The target is a DUF732 domain-containing protein from Acidimicrobiia, possibly just one domain of it.

Target sequence: MIPKLRVLVTCLAAVMAATACGDDGTNDDKVTVAGKPYVEAMTTSLADHGASGIDLSVTEARCIAPKWVNILDPDQLSQASVEPSQLEPDQGLDDKAAEVALSDAEIAKLVDAFGECDVDLTRSFVRSLTEGATLTEDDETCLVDAVPDDLVRRMVSVEITKGTDASDDDPELMAELFEALGTCPGAIDLGR

Starting minibinder: MDFRELFRRYGESILEIIFRAFGERNYESLKRYLVEKYGDPEIERRFEERKERFRRRYPRRRR

Computed backbone of the complex, before any changes:
């Protein structure tokens, strides 16, 4: 079972094997032996389910997963008896059983990983919100412009740490989103 | 803008997005906040009318 996971280590080497230049510093996200099972599980979950509703390509998931696992710290996860299959973004990363308390700085780094992996967070969030609707390019642009980047970061932070249905007893956040979406009349009618 | 006009034009789609993306708990929290903010009991009625349809359309977050 575990021996089959060695194949994935070479994916990062493929980035370094670009024949034009081998001196790219993209190896900063090296995965420890202890971290490999967590990165594999996180990559699969992010690619299959996204990050709290943010759809991700396999390439984006492969970029984000090692960054997130390094922030969570594989040694702390193991000491807290958090199994790799328990790292599910939609259930929240602030798992009480793990007692891995995430600081505000660590949460900000988790959110920053999207931009570091070339994910346009606000556009991805808007696309997630409007999944199943037919949006024109103009409607999508209106929504992306109307929803402040800071609002998206705050909402994604809550979903990453506390899960999709987490007790966000800050209804002002939901009201800010409701009011922002209301500034794009054409796009609103594209829900179901 | 008058909230009744905003809700009339756009509200069901936005409320469906909120319920689908953030769940019933956040939907209820938004309802209570908007009722207090605008002082309009019509908001509660409209939220409640749609809630049962959304529950059927988007079952709880279980896998």
């Amino acid at each position: 079972m575990i021996p089959k996971l060695r194949v994935l280590v070479t994916c990062l080497a493929a980035v370094m094997a670009a024949t034009a230049c081998g001196d790219d510093g993209t190896n900063d996200d090296k995965v420890t032996v202890a971290g490999k099972p967590y990165v594999e599980a996180m990559t699969t979950s992010l690619a299959d389910h996204g990050a709290s509703g943010i759809d991700l390509s396999v390439t984006e998931a492969r970029c984000i997963a090692p960054k997130w696992v390094n922030i969570l710290d594989p040694d702390q996860l193991s000491q807290a008896s958090v199994e790799p299959s328990q790292l599910e973004p939609d259930q929240g990363l602030d798992d009480k059983a793990a007692e891995v308390a995430l600081s505000d700085a660590e949460i900000a780094k988790l959110v920053d990983a999207f931009g570091e992996c070339d994910v346009d967070l606000t556009r991805s969030f808007v696309r997630s919100l409007t999944e199943g609707a037919t949006l024109t390019e103009d409607d999508e642009t209106c929504l992306v412009d109307a929803v402040p980047d800071d609002l998206v970061r705050r909402m994604v932070s809550v979903e990453i740490t506390k899960g999709t249905d987490a007790s966000d007893d800050d209804p002002e956040l939901m009201a800010e989103l409701f009011e922002a979406l209301g500034t794009c009349p054409g796009a609103i009618d594209l829900g179901r | 803008m008058d909230f009744r006009e905003l809700f009339r034009r756009y509200g069901e789609s936005i409320l469906e997005i909120i319920f689908r993306a953030f769940g019933e708990r956040n939907y209820e929290s938004l309802k209570r906040y908007l009722v207090e903010k605008y002082g309009d009991p019509e908001i509660e009625r409209r939220f409640e009318e749609r809630k049962e349809r959304f529950r059927r359309r988007y079952p709880r977050r279980r896998r």

All structures and effects described here come from a structural model, so they are plausible predictions that no experiment has checked.

## Design 1: F7M and E16P

Both swaps are in the binder's first helix, where F7 grazes the target's F178 and E16 grazes its R192. The pair is predicted to impair binding severely, and the model cannot place the binder reliably. Proline lacks the backbone NH that a helix needs, so E16P is the natural suspect, though F7M may contribute.

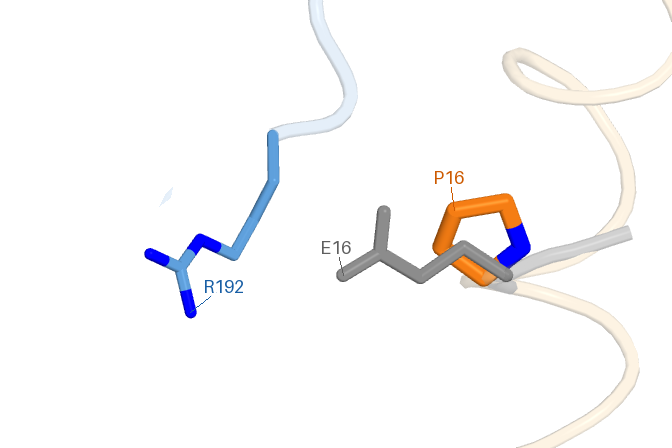
E16P near the target's R192, overlaid on the earlier pose, with the old side chain gray, the new one orange and target residues blue. Each close-up shows one of several predicted models, with close polar atoms joined by dashes; a bond that most other predictions lack is treated as absent in the text.

## Design 2: I17R and Y33I

The binder's I17 rests against the target's L129, while Y33, in the second helix, covers P171, E172 and A175. This design is expected to be a far weaker binder and has no dependable pose. Arginine probably brings charge to a greasy contact, and isoleucine may be too short to replace the tyrosine.

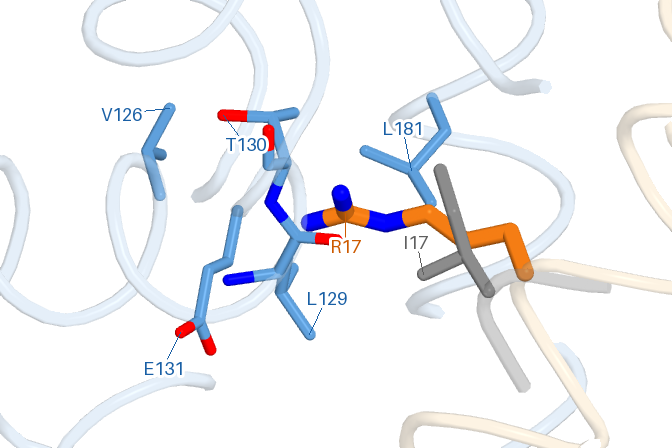
I17R overlaid on the earlier pose, with the target's V126, L129, T130, E131 and L181.

## Design 3: R20W and Y33W

The binder's R20 hydrogen-bonds to the target backbone at S128 and L129 and leans on E131. Y33 lies over P171, E172 and A175. Two tryptophans here are predicted to impair binding badly, leaving the placement uncertain. A rigid indole would struggle to reproduce arginine's reach and hydrogen bonds, and it may be too bulky at 33.

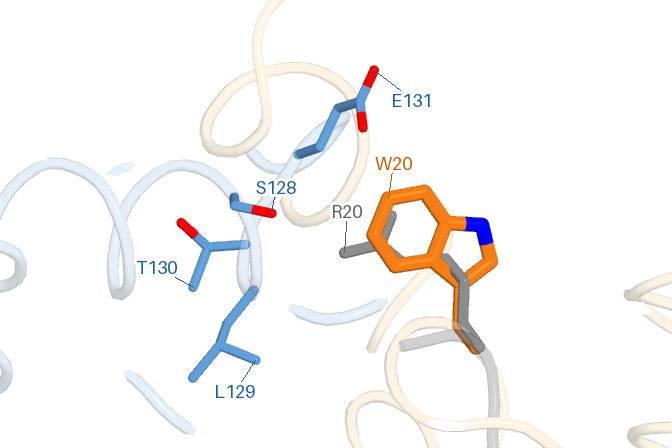
R20W overlaid on the earlier pose, with the target's S128, L129, T130 and E131.

## Design 4: F7V and L30I

F7 only brushes the target's F178, whereas the binder's L30 nestles among M174, A175 and F178. The result is expected to be a much weaker binder, with no trustworthy pose. Both new residues are hydrophobic, but they branch close to the backbone, which suits helices less well and may spoil the fit.

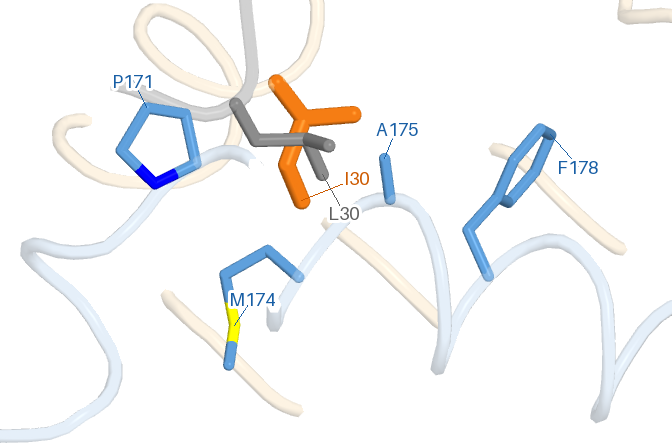
L30I with the target's P171, M174, A175 and F178.

## Design 5: A21E and Y38F

The binder's A21 lightly touches the target's L129, and Y38 hydrogen-bonds to its E179. These swaps are predicted to impair binding heavily, and no clear pose emerges. Glutamate puts a charge beside a leucine, while phenylalanine lacks tyrosine's hydrogen-bonding hydroxyl. Either could be responsible.

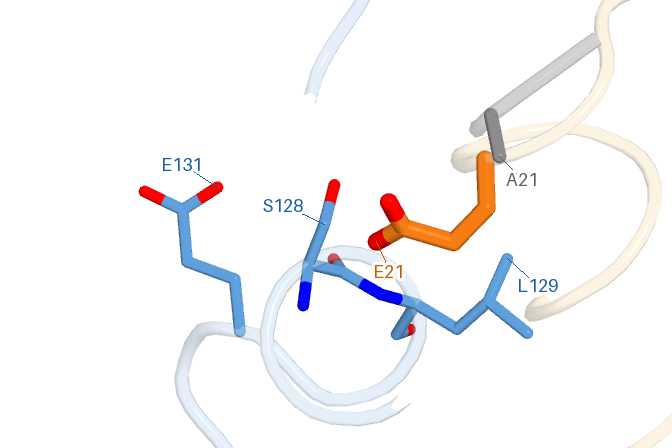
A21E overlaid on the earlier pose, with the target's S128, L129 and E131.

## Design 6: G23N and L30H

G23 sits in the turn after the binder's first helix and has no lasting target contact. L30 meets the target's M174, A175 and F178. This design is expected to be a far weaker binder, and its placement is unresolved. A polar histidine seems ill suited to that hydrophobic patch, and the turn may also need glycine's flexibility.

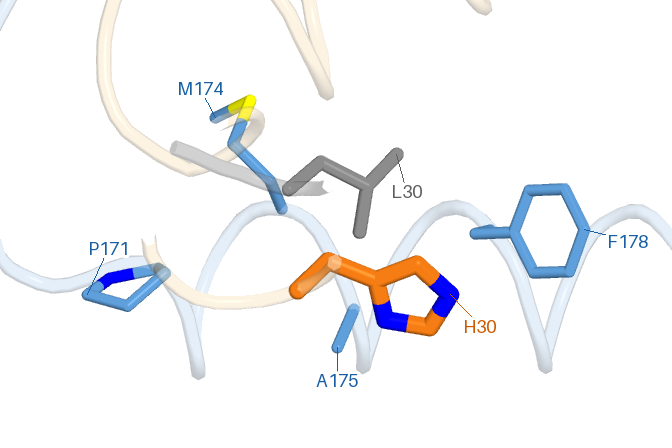
L30H overlaid on the earlier pose, with the target's P171, M174, A175 and F178.

## Design 7: L15A and N26S

The binder's L15 lies against the target's F178, and N26, early in the second helix, touches M174. The pair is predicted to improve binding and becomes the running best.

A15 now just skims F178. S26 keeps the M174 contact, settles against D168 and hydrogen-bonds to its backbone. A small hydroxyl side chain may let the helix approach this target loop more closely, although the swaps' separate effects are unknown.

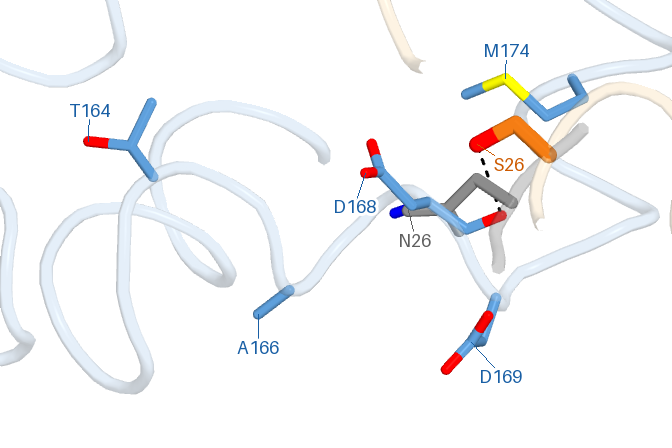
N26S with the target's T164, A166, D168, D169 and M174.

## Design 8: I14F and F22Y

The binder's I14 fits among the target's F178, L181 and I188. F22 occupies a pocket lined by F125, L129, M155, M174 and L177. Compared with the running best, this is expected to be a much weaker binder, without a reliable pose. Both sites may be snug already: phenylalanine adds bulk at 14, and tyrosine brings a hydroxyl into oily surroundings.

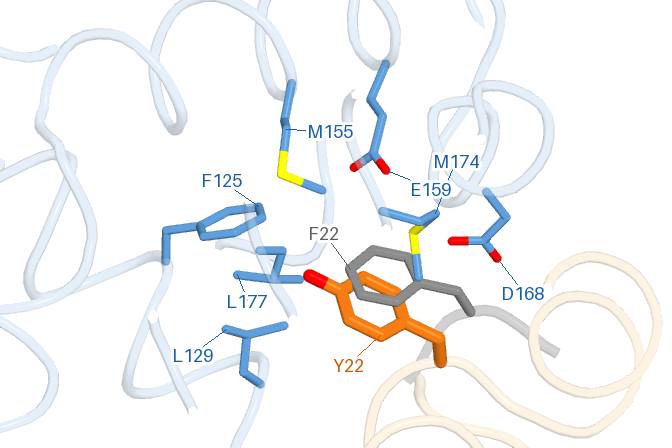
F22Y with the target's F125, L129, M155, E159, D168, M174 and L177.

## Design 9: S13T and Y58F

In the running best, S13 grazes the target's I188, and Y58, in the binder's tail, makes no consistent contact. The swaps are predicted to impair binding. T13 sits more fully against I188 and F58 stays off the target, so the contacts do not explain the loss. Threonine's modest helix preference could play a part.

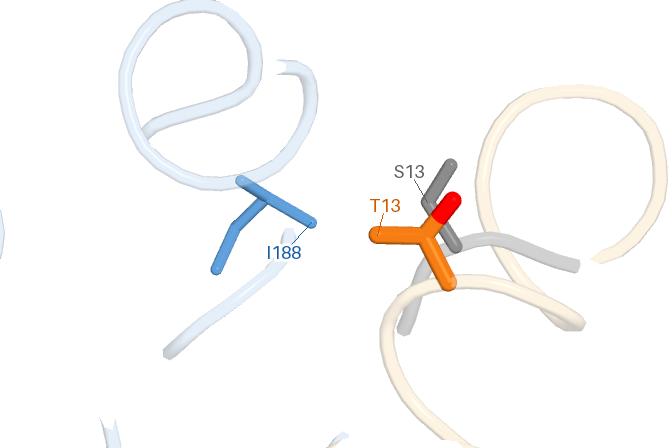
S13T beside the target's I188.

## Design 10: R20I and L30F

The binder's R20 hydrogen-bonds to the backbone of the target's L129, and L30 sits among M174, A175 and F178. A far weaker binder is expected, with no settled pose. Isoleucine cannot make the side-chain hydrogen bond, and phenylalanine may crowd its site. With branched, polar and aromatic replacements all faring poorly at 30, leucine's shape seems to matter, though each came with another swap.

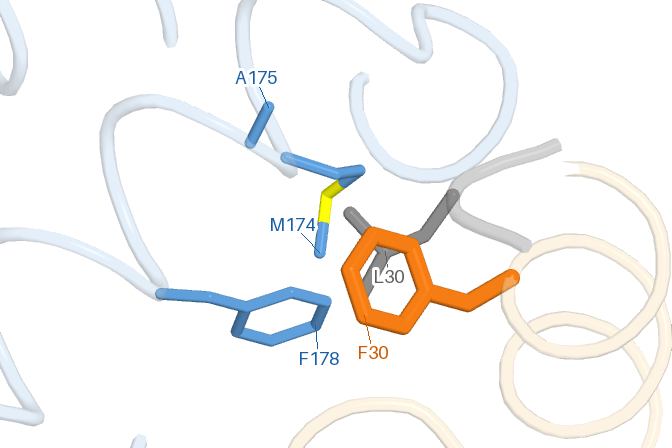
L30F with the target's M174, A175 and F178.

## Design 11: I14M and E16Q

I14 contacts the target's F178, L181 and I188, and in the running best E16 forms a salt bridge with its R192. These swaps are predicted to impair binding sharply, and the pose becomes uncertain. Glutamine removes the charge behind the bridge, while methionine, like phenylalanine earlier, may match the site less well than compact isoleucine.

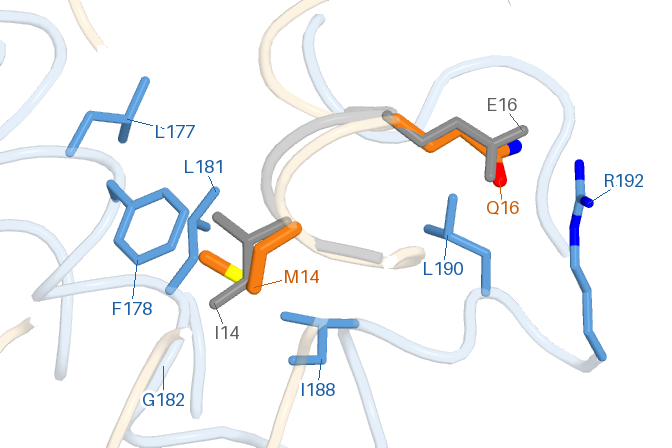
I14M and E16Q overlaid on the earlier pose, with the target's L177, F178, L181, G182, I188, L190 and R192.

## Design 12: S13A and R53E

S13 brushes the target's I188, while R53, in the binder's third helix, has no persistent target contact. This design is expected to be a stronger binder and takes over as the running best, keeping L15A and N26S.

A13 rests against I188, and E53 stays clear of the target. Elsewhere, the binder's A21 closes on L129, R61 reaches D165 and R63 hydrogen-bonds to the backbone of the target's S52, while R20 loses its bond to L129. Threonine also touched I188, so alanine's small size and helix preference may matter more than the contact. R53E could also be acting indirectly.

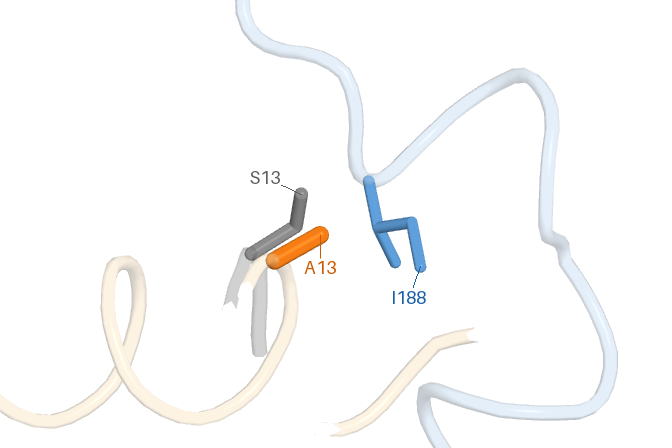
S13A beside the target's I188.

## Design 13: F3I and E16R

The binder's F3 lies against the target's F178 and E179, and E16 pairs with its R192. The swaps are predicted to impair binding greatly.

I3 keeps only F178. R16 touches G191 but puts a positive charge near R192, and the binder's tail loses its contacts with D165, D168 and S52. Repulsion is a plausible cause, consistent with the poor showing of every design lacking E16, but the smaller residue at 3 may share the blame.

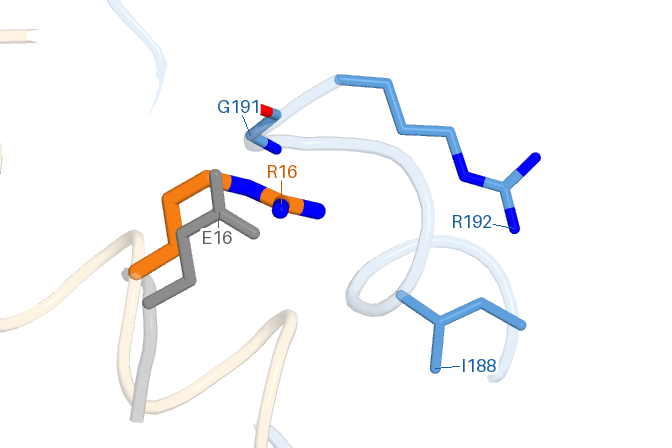
E16R with the target's I188, G191 and R192.

## Design 14: L6F and Y33R

The binder's L6 touches the target's F178 and G182, and Y33 spans P171, E172 and A175. Together the swaps are predicted to improve binding, and both carry into the new running best.

F6 offers a broader surface to the same residues. R33 keeps the tyrosine's contacts and adds a salt bridge with E172, while the binder's R25 gains a bridge to D165 and touches D168. Arginine probably suits this acidic stretch because its long stem lies along the surface and its tip supplies a charge that isoleucine and tryptophan lack.

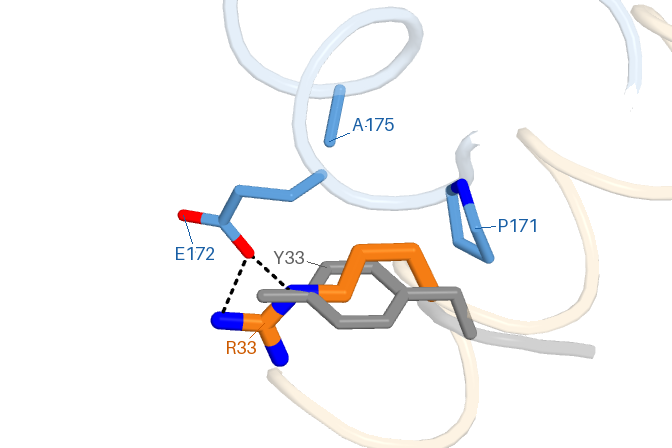
Y33R with the target's P171, E172 and A175.

## Design 15: E24T and R33Y

The binder's E24, at the start of its second helix, has no regular target contact. R33 covers the target's P171, E172 and A175 and bridges to E172. This design is expected to be a far weaker binder than the running best.

T24 remains off the target. Y33 loses P171 and E172, keeps A175 and hydrogen-bonds to E179. The pose shifts, pulling the binder's F6 and F7 off F178 and I17 off L129. This supports a role for the salt bridge, but earlier running bests tolerated tyrosine, so E24T may matter too.

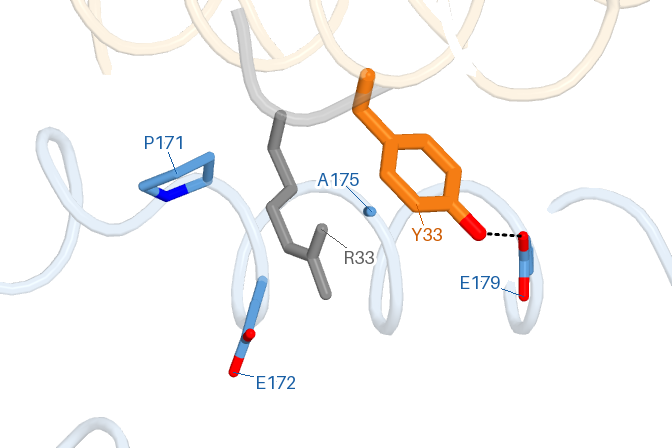
R33Y with the target's P171, E172, A175 and E179.

## What the predictions favor

The best overall is design 14, which carries L6F, S13A, L15A, N26S, Y33R and R53E. It has a confidently modelled interface and is expected to be a far stronger binder than the start.

Final sequence: MDFREFFRRYGEAIAEIIFRAFGERSYESLKRRLVEKYGDPEIERRFEERKEEFRRRYPRRRR

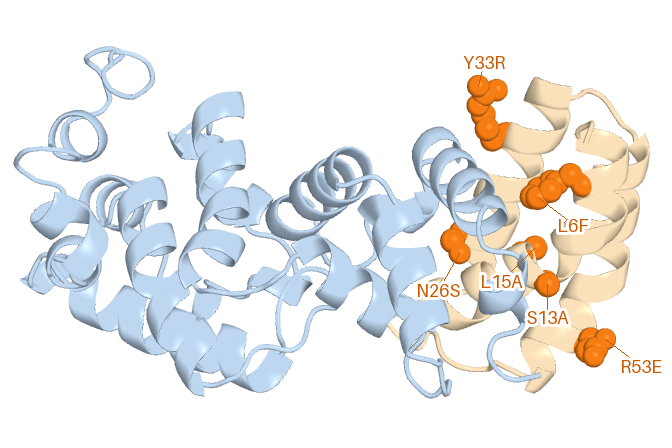
The final complex, with the target pale blue, the binder pale orange and side chains that differ from the start as orange spheres.

The predictions favor a closely fitted hydrophobic core. The binder's F3, F6, F7, I14, I18, L30 and L34 gather around the target's F178. F22 fills the pocket between F125, L129, M155, M174 and L177, while I17 and A21 cover L129 and Y10 meets P185 and I188. Small residues suit positions 13, 15 and 26.

Around the rim, they favor complementary charge: the binder's R25, R33, K37, R61 and R63 pair with the target's D165 and D169, E172, E179, D168 and E159, respectively. Hydrogen-bond donors fit at 20, facing target backbone, and at 38, facing E179. Glutamate looks preferable at 16, near the target's R192.

Since every swap came with a partner, the warnings are tentative. The predictions argue against reshaping I14 or L30, adding polarity or charge at 17, 21, 22 or 30, making 20 hydrophobic, and putting proline or positive charge at 16.